The target is phosphoglycolate phosphatase from Vibrionaceae.

Target sequence: MLAIPLDINNIKAIVFDLDNTLVSSNMDFQWLRQKIGCPLDEDLLSYVEALPCSKESAIAQQLILDHELNDAQHSSPMPGCLELLRYIEHNQLHTAIVTRNCIEATQQKLTLNQLNIERVICREHFPPKPAPDSLIALANEWGLQASEVLYVGDYLYDLQAALNALMPSCLVSHGHDYHFSQHASVVVEHLSDLCLLFEQTLQPQTSV

Starting nanobody, numbered sequentially along the chain: EVQLVESGGGLVQAGGSLRLSCVASGITISDAALAWYRQPPGNERDWVATIAPLGTYYADSVKGRFTVSRDNAKNTLYLQMNSLEPEDTATYYCWDITNNIWGQGTLVTVSS

Predicted complex (target, then binder):
Amino acid sequence: MLAIPLDINNIKAIVFDLDNTLVSSNMDFQWLRQKIGCPLDEDLLSYVEALPCSKESAIAQQLILDHELNDAQHSSPMPGCLELLRYIEHNQLHTAIVTRNCIEATQQKLTLNQLNIERVICREHFPPKPAPDSLIALANEWGLQASEVLYVGDYLYDLQAALNALMPSCLVSHGHDYHFSQHASVVVEHLSDLCLLFEQTLQPQTSV
Amino acid sequence: EVQLVESGGGLVQAGGSLRLSCVASGITISDAALAWYRQPPGNERDWVATIAPLGTYYADSVKGRFTVSRDNAKNTLYLQMNSLEPEDTATYYCWDITNNIWGQGTLVTVSS
Repeated sequence: MLAIPLDINNIKAIVFDLDNTLVSSNMDFQWLRQKIGCPLDEDLLSYVEALPCSKESAIAQQLILDHELNDAQHSSPMPGCLELLRYIEHNQLHTAIVTRNCIEATQQKLTLNQLNIERVICREHFPPKPAPDSLIALANEWGLQASEVLYVGDYLYDLQAALNALMPSCLVSHGHDYHFSQHASVVVEHLSDLCLLFEQTLQPQTSV
Repeated sequence: EVQLVESGGGLVQAGGSLRLSCVASGITISDAALAWYRQPPGNERDWVATIAPLGTYYADSVKGRFTVSRDNAKNTLYLQMNSLEPEDTATYYCWDITNNIWGQGTLVTVSS
């Protein structure tokens, strides 16, 4: 699929995935699947919600929550995270997080990593990526066109959500050579490279 | 003037089927992200299905029973609902996500 054109000069908002985009994450989904008995080809959250025994479902949901909270406690900012967020604040861009994390784990990651992003969409709020609903809802909330919103993530689902929303996207590669990189509007190794791209293209939004 | 009008709702017995239609005017739906949502009596509006450029997406509660589609020649979004359950009772709304325009809704009542 063709990537949506990115015009840096037109960007008024930057929306982020959380895990391995803004903060580090080491969730062991293989371990969780084995513990719960979820087949490799099924979505873990969907599988657990569909369990016929409510007690078994509650136990599995608690395992997932405990794992997410433990992951949050060991999280740290990804390279260039704080630098880019400072740029966004100084230039008065809109920003938000869209994540498949639960609300509780997300709040812990934000607090521990001192991230001051007030607009957050968690898995409880909107259809999960790659459905575009949350991204389009944010653009509507800000009164922006899709071309004015940049979505930043590290995985295929992020790029698909952006394409579905007709938004430009940035893939944060972390030095990996992903086959799906061709679907991104721009690819950077770290968020600091994205910050540099904005600084080199745009003048600071400072007044005299 | 952009307008979305839902139709096809009604009373149906459990296990039955209905097809909802959402006719758009003032916009072209062919490349839009469009969705169906539903509001059960006394409850918040819940997501049902989304059709977008890369494919179709469904809430777990309707997956395998409901199919979203569009007919670009008729500028119409459809929701085919099969194996209906009493829990599917709701007012169903179409949403042009791209233009942030909602229809007025069509009521579906599934009797046990």

Every structure and outcome here is a computed prediction, and none comes from an experiment.

Q: Does Thr50His make this binder stickier to the target?

A: No, it is predicted to be far less sticky. In the starting design, Thr50 in the binder's CDR2 loop hydrogen-bonds to target Asp133, a helix residue. With histidine there, the binder cannot be placed reliably on the target. Histidine can also donate a hydrogen bond, but its ring is bulkier and may not fit where the small hydroxyl does. The parent sequence, meaning the best design so far, remains the starting nanobody.

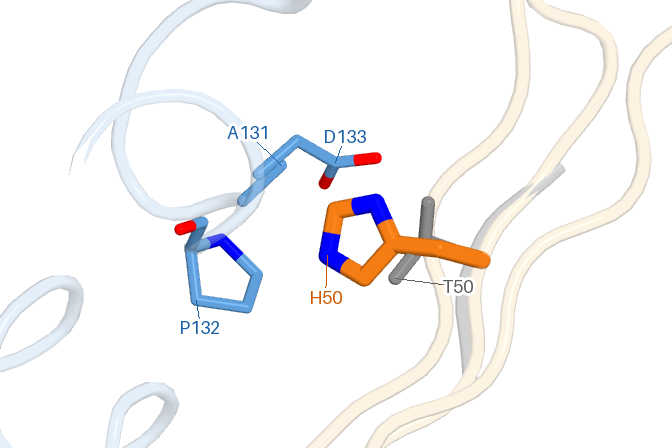
Thr50His laid onto the parent's pose near target Ala131, Pro132 and Asp133, with the old side chain gray, the new one orange and target residues blue. Each close-up shows one of several predicted models, with close polar atoms joined by dashes; some don't hold up in repeat predictions, and the text doesn't count them.

Q: Does Pro53Leu/Tyr57Leu/Asn100Phe sacrifice binding strength?

A: Yes, a great deal of predicted strength is sacrificed. In the parent's CDR2, Pro53 rests against target Asn164, while Tyr57 lies against target Pro130, Ala131 and Asn164 and hydrogen-bonds to that asparagine. Asn100, in CDR3, meets target Asn140. The variant has no dependable binding position. It gives up a rigid proline and two polar groups for hydrophobic side chains, and any of these changes could be responsible. None is carried forward.

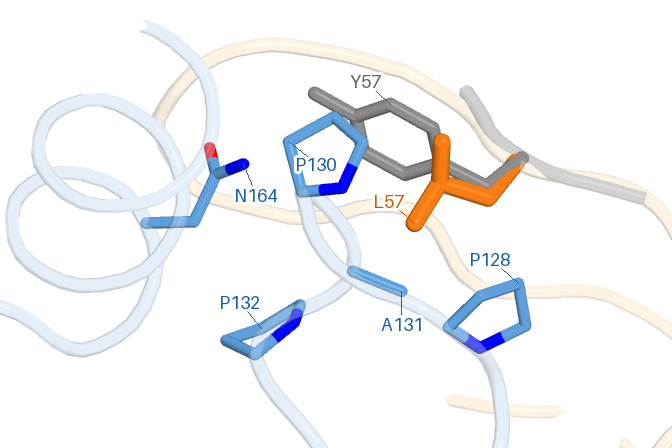
Tyr57Leu laid onto the parent's pose beside target Pro130, Ala131, Pro132 and Asn164.

Q: Asp31Asn/Ala33Ser/Ala52Gly: keep or toss, binding-wise?

A: Toss; modelled binding worsens greatly. Two of these positions are in CDR1, where Asp31 grazes target Leu166 and Ala33 lightly brushes target Pro132, Ile136 and Asn164. Ala52 in CDR2 sits more firmly against target Pro132 and Asn164. How the variant would bind is unclear. Glycine removes a contacting methyl group and loosens the backbone, and serine adds polarity near hydrophobic residues, but these possible costs cannot be separated.

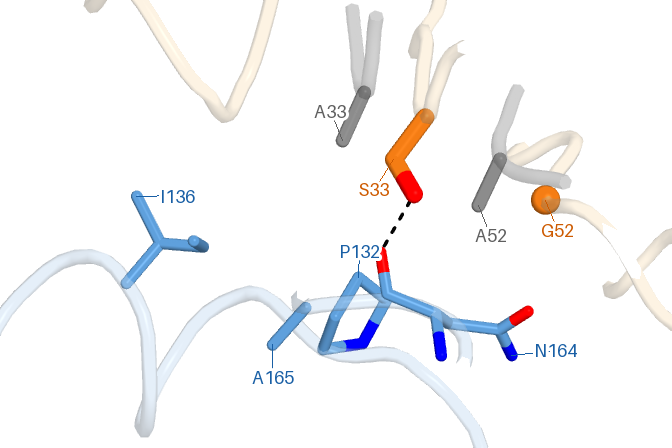
Ala33Ser and Ala52Gly with target Pro132, Ile136, Asn164 and Ala165.

Q: Does Thr50Arg/Leu54Thr/Ile97Val make the binder stickier?

A: No, it is expected to be less sticky. The parent's Leu54, in CDR2, nestles among target Met1, Gln160, Leu163 and Asn164, with a backbone hydrogen bond to Asn164. Its Ile97, in CDR3, leans on target Asp133 and Ile136, with a backbone hydrogen bond to target Asn140. No trustworthy complex emerges for the variant. Both hydrophobic side chains shrink, and arginine, although opposite in charge to target Asp133, may be too large for binder position 50, as histidine may be. The cause is not isolated, and the parent sequence stands.

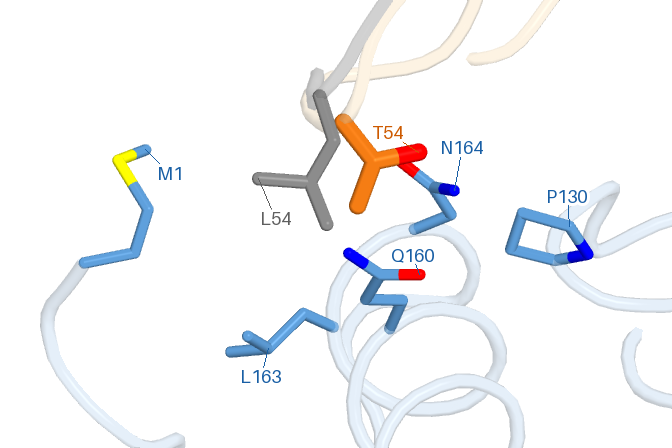
Leu54Thr laid onto the parent's pose among target Met1, Gln160, Leu163 and Asn164.

Q: Does Asp31Gln/Tyr57Trp/Ile97Val cost binding strength?

A: Yes, the predicted loss is large, and the variant's placement is uncertain. Tryptophan keeps an aromatic ring at binder position 57, but it is wider than tyrosine and lacks the hydroxyl, so it may not reproduce the hydrogen bond to target Asn164. Valine offers less surface to target Ile136, and glutamine alters a marginal contact with target Leu166. No single substitution can be blamed, and all are dropped.

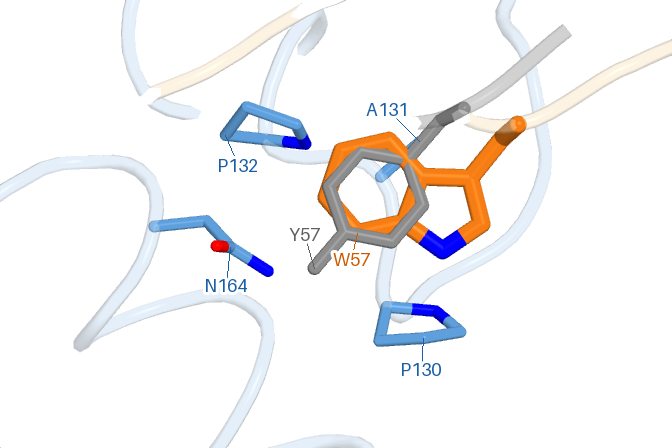
Tyr57Trp next to target Pro130, Ala131, Pro132 and Asn164.

Q: Ala52Glu: keep or toss, binding-wise?

A: Toss; computed binding is far weaker. The binder's alanine fits its methyl group against target Pro132 and Asn164, whereas the glutamate variant finds no convincing position. A longer side chain probably crowds this spot, and burying a charge without a partner could add to the cost.

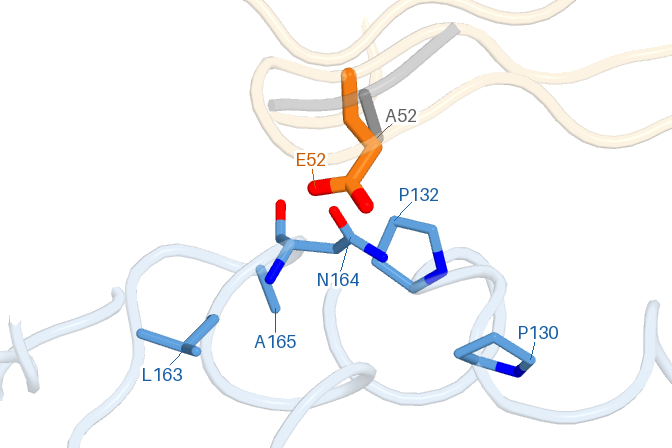
Ala52Glu laid onto the parent's pose near target Pro130, Pro132 and Asn164.

Q: Does Ala52Leu make the binder stickier?

A: No, it is predicted to be much less sticky, again with no reliable complex. Leucine is uncharged and would ordinarily suit a neighbor like target Pro132. Since it fares badly just as glutamate does, size is the likelier shared problem. The parent sequence keeps Ala52.

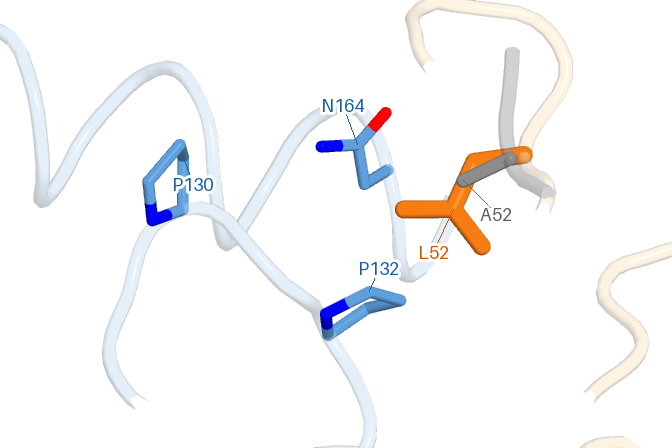
Ala52Leu laid onto the parent's pose near target Pro130, Pro132 and Asn164.

Q: Does Pro53Ile/Gly55Leu/Asn100Thr sacrifice binding strength?

A: Yes, modelled strength falls sharply. The parent's Pro53 presses against target Asn164, its Gly55 just skims the same residue, and its Asn100 contacts target Asn140. The variant's contacts cannot be determined. Proline and glycine often set the shape of a turn, so replacing both may distort CDR2, though the threonine in CDR3 could also contribute. The parent sequence is unchanged.

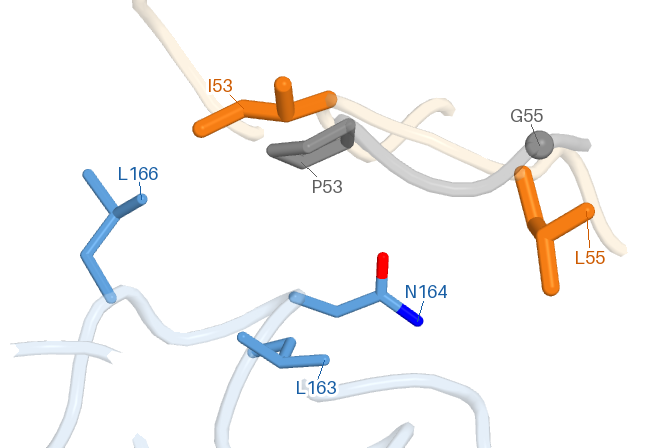
Pro53Ile and Gly55Leu laid onto the parent's pose beside target Leu163, Asn164 and Leu166.

Q: Ala35Met: keep or toss, binding-wise?

A: Toss; expected binding worsens markedly. Ala35, at the end of the binder's CDR1, makes only a glancing contact with target Asp133, yet methionine leaves the binder without a credible placement. That small contact does not explain the loss. The longer side chain may crowd the aspartate or neighboring binder residues.

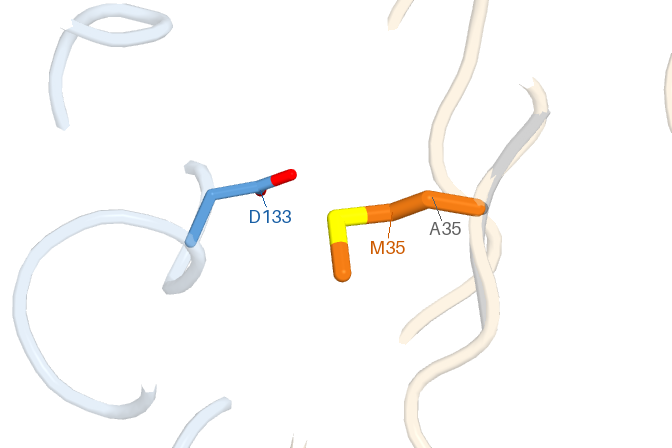
Ala35Met laid onto the parent's pose near target Asp133.

Q: Does Leu54Ile/Ile97Leu/Thr98Arg make the binder stickier?

A: Yes, it is predicted to be far stickier. The first two substitutions keep size and hydrophobic character while moving a branch. Binder Ile54 still meets target Met1, Gln160, Leu163 and Asn164, binder Leu97 still meets target Asp133 and Ile136, and both backbone hydrogen bonds survive.

The visible gain is at CDR3 position 98. Threonine only brushes target Ile136 and Asn140, but arginine lies against target Ile136 and Leu166, hydrogen-bonds to the backbone of target Asn164, and uses its own backbone to bond to target Asn140. Its long carbon stem and polar tip plausibly suit this mixed surface. Meanwhile, binder Asn100 loses its close contact with target Asn140. The credit belongs to the three substitutions together, since none is tested alone, and this variant becomes the parent sequence.

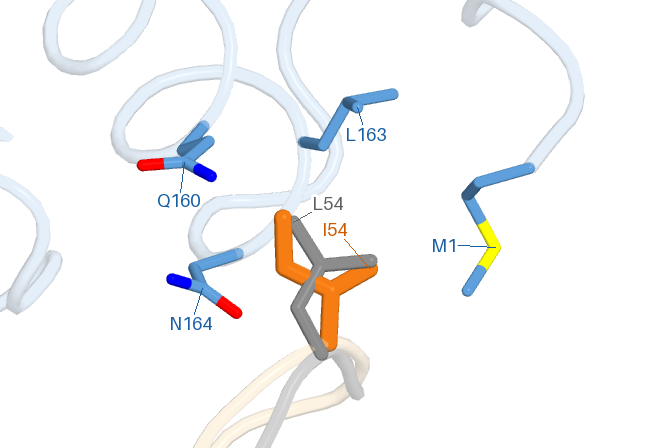
Leu54Ile among target Met1, Gln160, Leu163 and Asn164.

Q: Does Asn100Gln sacrifice binding strength?

A: No, predicted strength improves. In the new parent, binder Asn100 scarcely reaches target Asn140, while glutamine settles against it. Glutamine carries the same amide on a chain one carbon longer, so the added reach probably restores the contact without changing its chemistry. Gln100 joins the parent sequence.

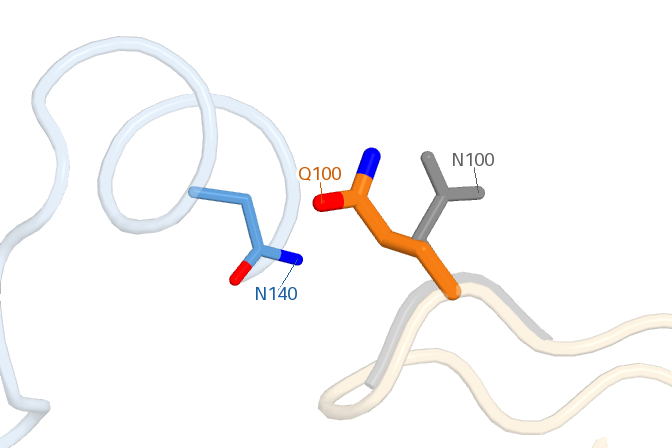
Asn100Gln beside target Asn140.

Q: Ala33Ser/Leu97Ser/Gln100Asn: keep or toss, binding-wise?

A: Toss; computed binding is much worse, with no well-defined complex. The parent's Ala33 grazes target Ile136, and its Leu97 covers target Ile136 and Asp133. Two serines put small polar groups by that hydrophobic isoleucine, which is probably unfavorable. Returning binder position 100 to asparagine also undoes a known gain, so the serines' share of the loss is uncertain.

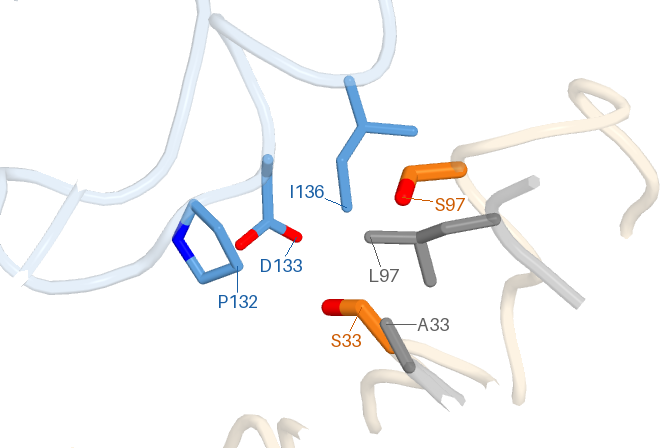
Leu97Ser and Ala33Ser with target Pro132, Asp133 and Ile136.

Q: Does Tyr57Thr make the binder stickier?

A: No, it is modelled as less sticky. In the current parent, Tyr57 spans target loop residues Pro130 and Ala131 and hydrogen-bonds to target Asn164. Threonine keeps the Pro130 contact and a hydrogen bond to Asn164, but it loses Ala131, and the binder sits in a different orientation. Together with the leucine and tryptophan variants, which carry other substitutions, this suggests that the position benefits from both tyrosine's ring and its hydroxyl. Tyr57 stays.

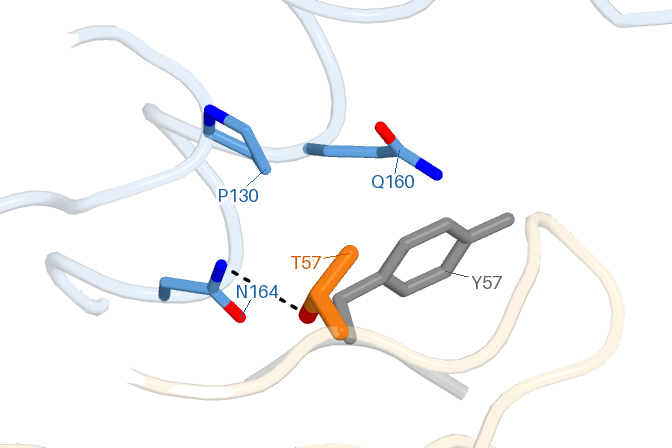
Tyr57Thr with the parent laid onto the variant's pose, near target Pro130, Gln160 and Asn164.

Q: Does Leu97Asp give up binding strength?

A: Yes, a large amount of predicted strength is lost, and the binding position becomes unclear. The parent's leucine rests on target Asp133 and Ile136. Aspartate would bring a negative charge beside the first and take hydrophobic cover from the second. Valine and serine also appear here only in weaker variants, consistent with a need for a full-sized hydrophobic side chain. Leu97 is retained.

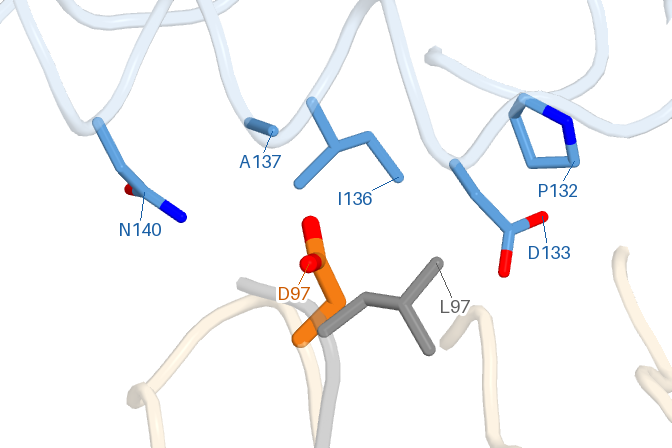
Leu97Asp laid onto the parent's pose near target Asp133, Ile136 and Asn140.

Q: Arg98Tyr: keep or toss, binding-wise?

A: Toss; predicted binding worsens. Like arginine, tyrosine lies against target Ile136 and Leu166 and hydrogen-bonds to the backbone of target Asn164. However, the binder shifts, and its Leu97 loses the backbone hydrogen bond to target Asn140. The rigid ring may be able to make these contacts only by displacing CDR3, whereas flexible arginine can adapt.

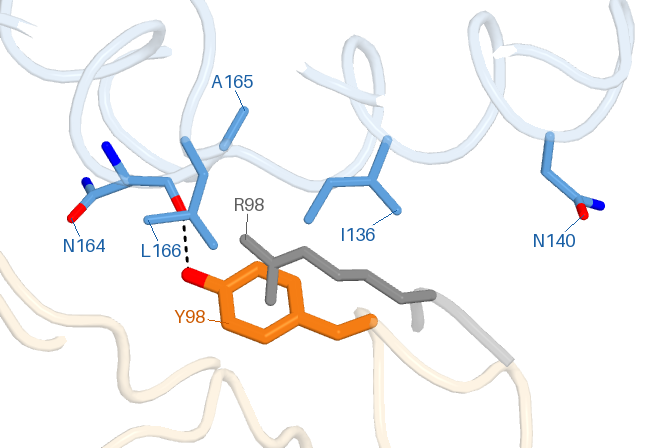
Arg98Tyr with target Ile136, Asn140, Asn164 and Leu166.

The best design overall carries Leu54Ile/Ile97Leu/Thr98Arg/Asn100Gln. It is predicted to bind far better than the starting nanobody, and its interface is modelled with confidence.

Final sequence: EVQLVESGGGLVQAGGSLRLSCVASGITISDAALAWYRQPPGNERDWVATIAPIGTYYADSVKGRFTVSRDNAKNTLYLQMNSLEPEDTATYYCWDLRNQIWGQGTLVTVSS

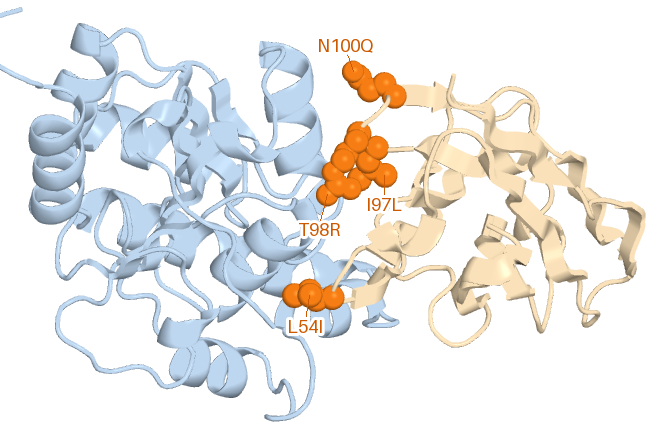
The whole final complex, with the target pale blue, the binder pale orange and the side chains that differ from the start as orange spheres.

The predictions favor a binder that grips two helical stretches of the target, one bearing Asp133, Ile136 and Asn140 and the other Gln160, Leu163 and Asn164. In CDR2, they favor small residues close to the surface, with Thr50 bonding to target Asp133 and Ala52 fitting against target Pro132 and Asn164. Binder Pro53, a hydrophobic Ile54 and the aromatic, hydrogen-bonding Tyr57 also gather around target Asn164. Framework Trp47 rests on target Pro127, though no variant tests it.

In CDR3, the predictions favor a hydrophobic leucine at 97 against target Ile136, a long, flexible arginine at 98 that covers target Ile136 and Leu166 and reaches the Asn164 backbone, and a glutamine at 100 long enough to meet target Asn140. They disfavor added bulk at binder positions 35, 50 and 52, a negative charge at 97, threonine in place of Tyr57, and tyrosine in place of Arg98. Replacing binder Pro53 or Gly55 also looks risky, although that evidence comes only from combined substitutions.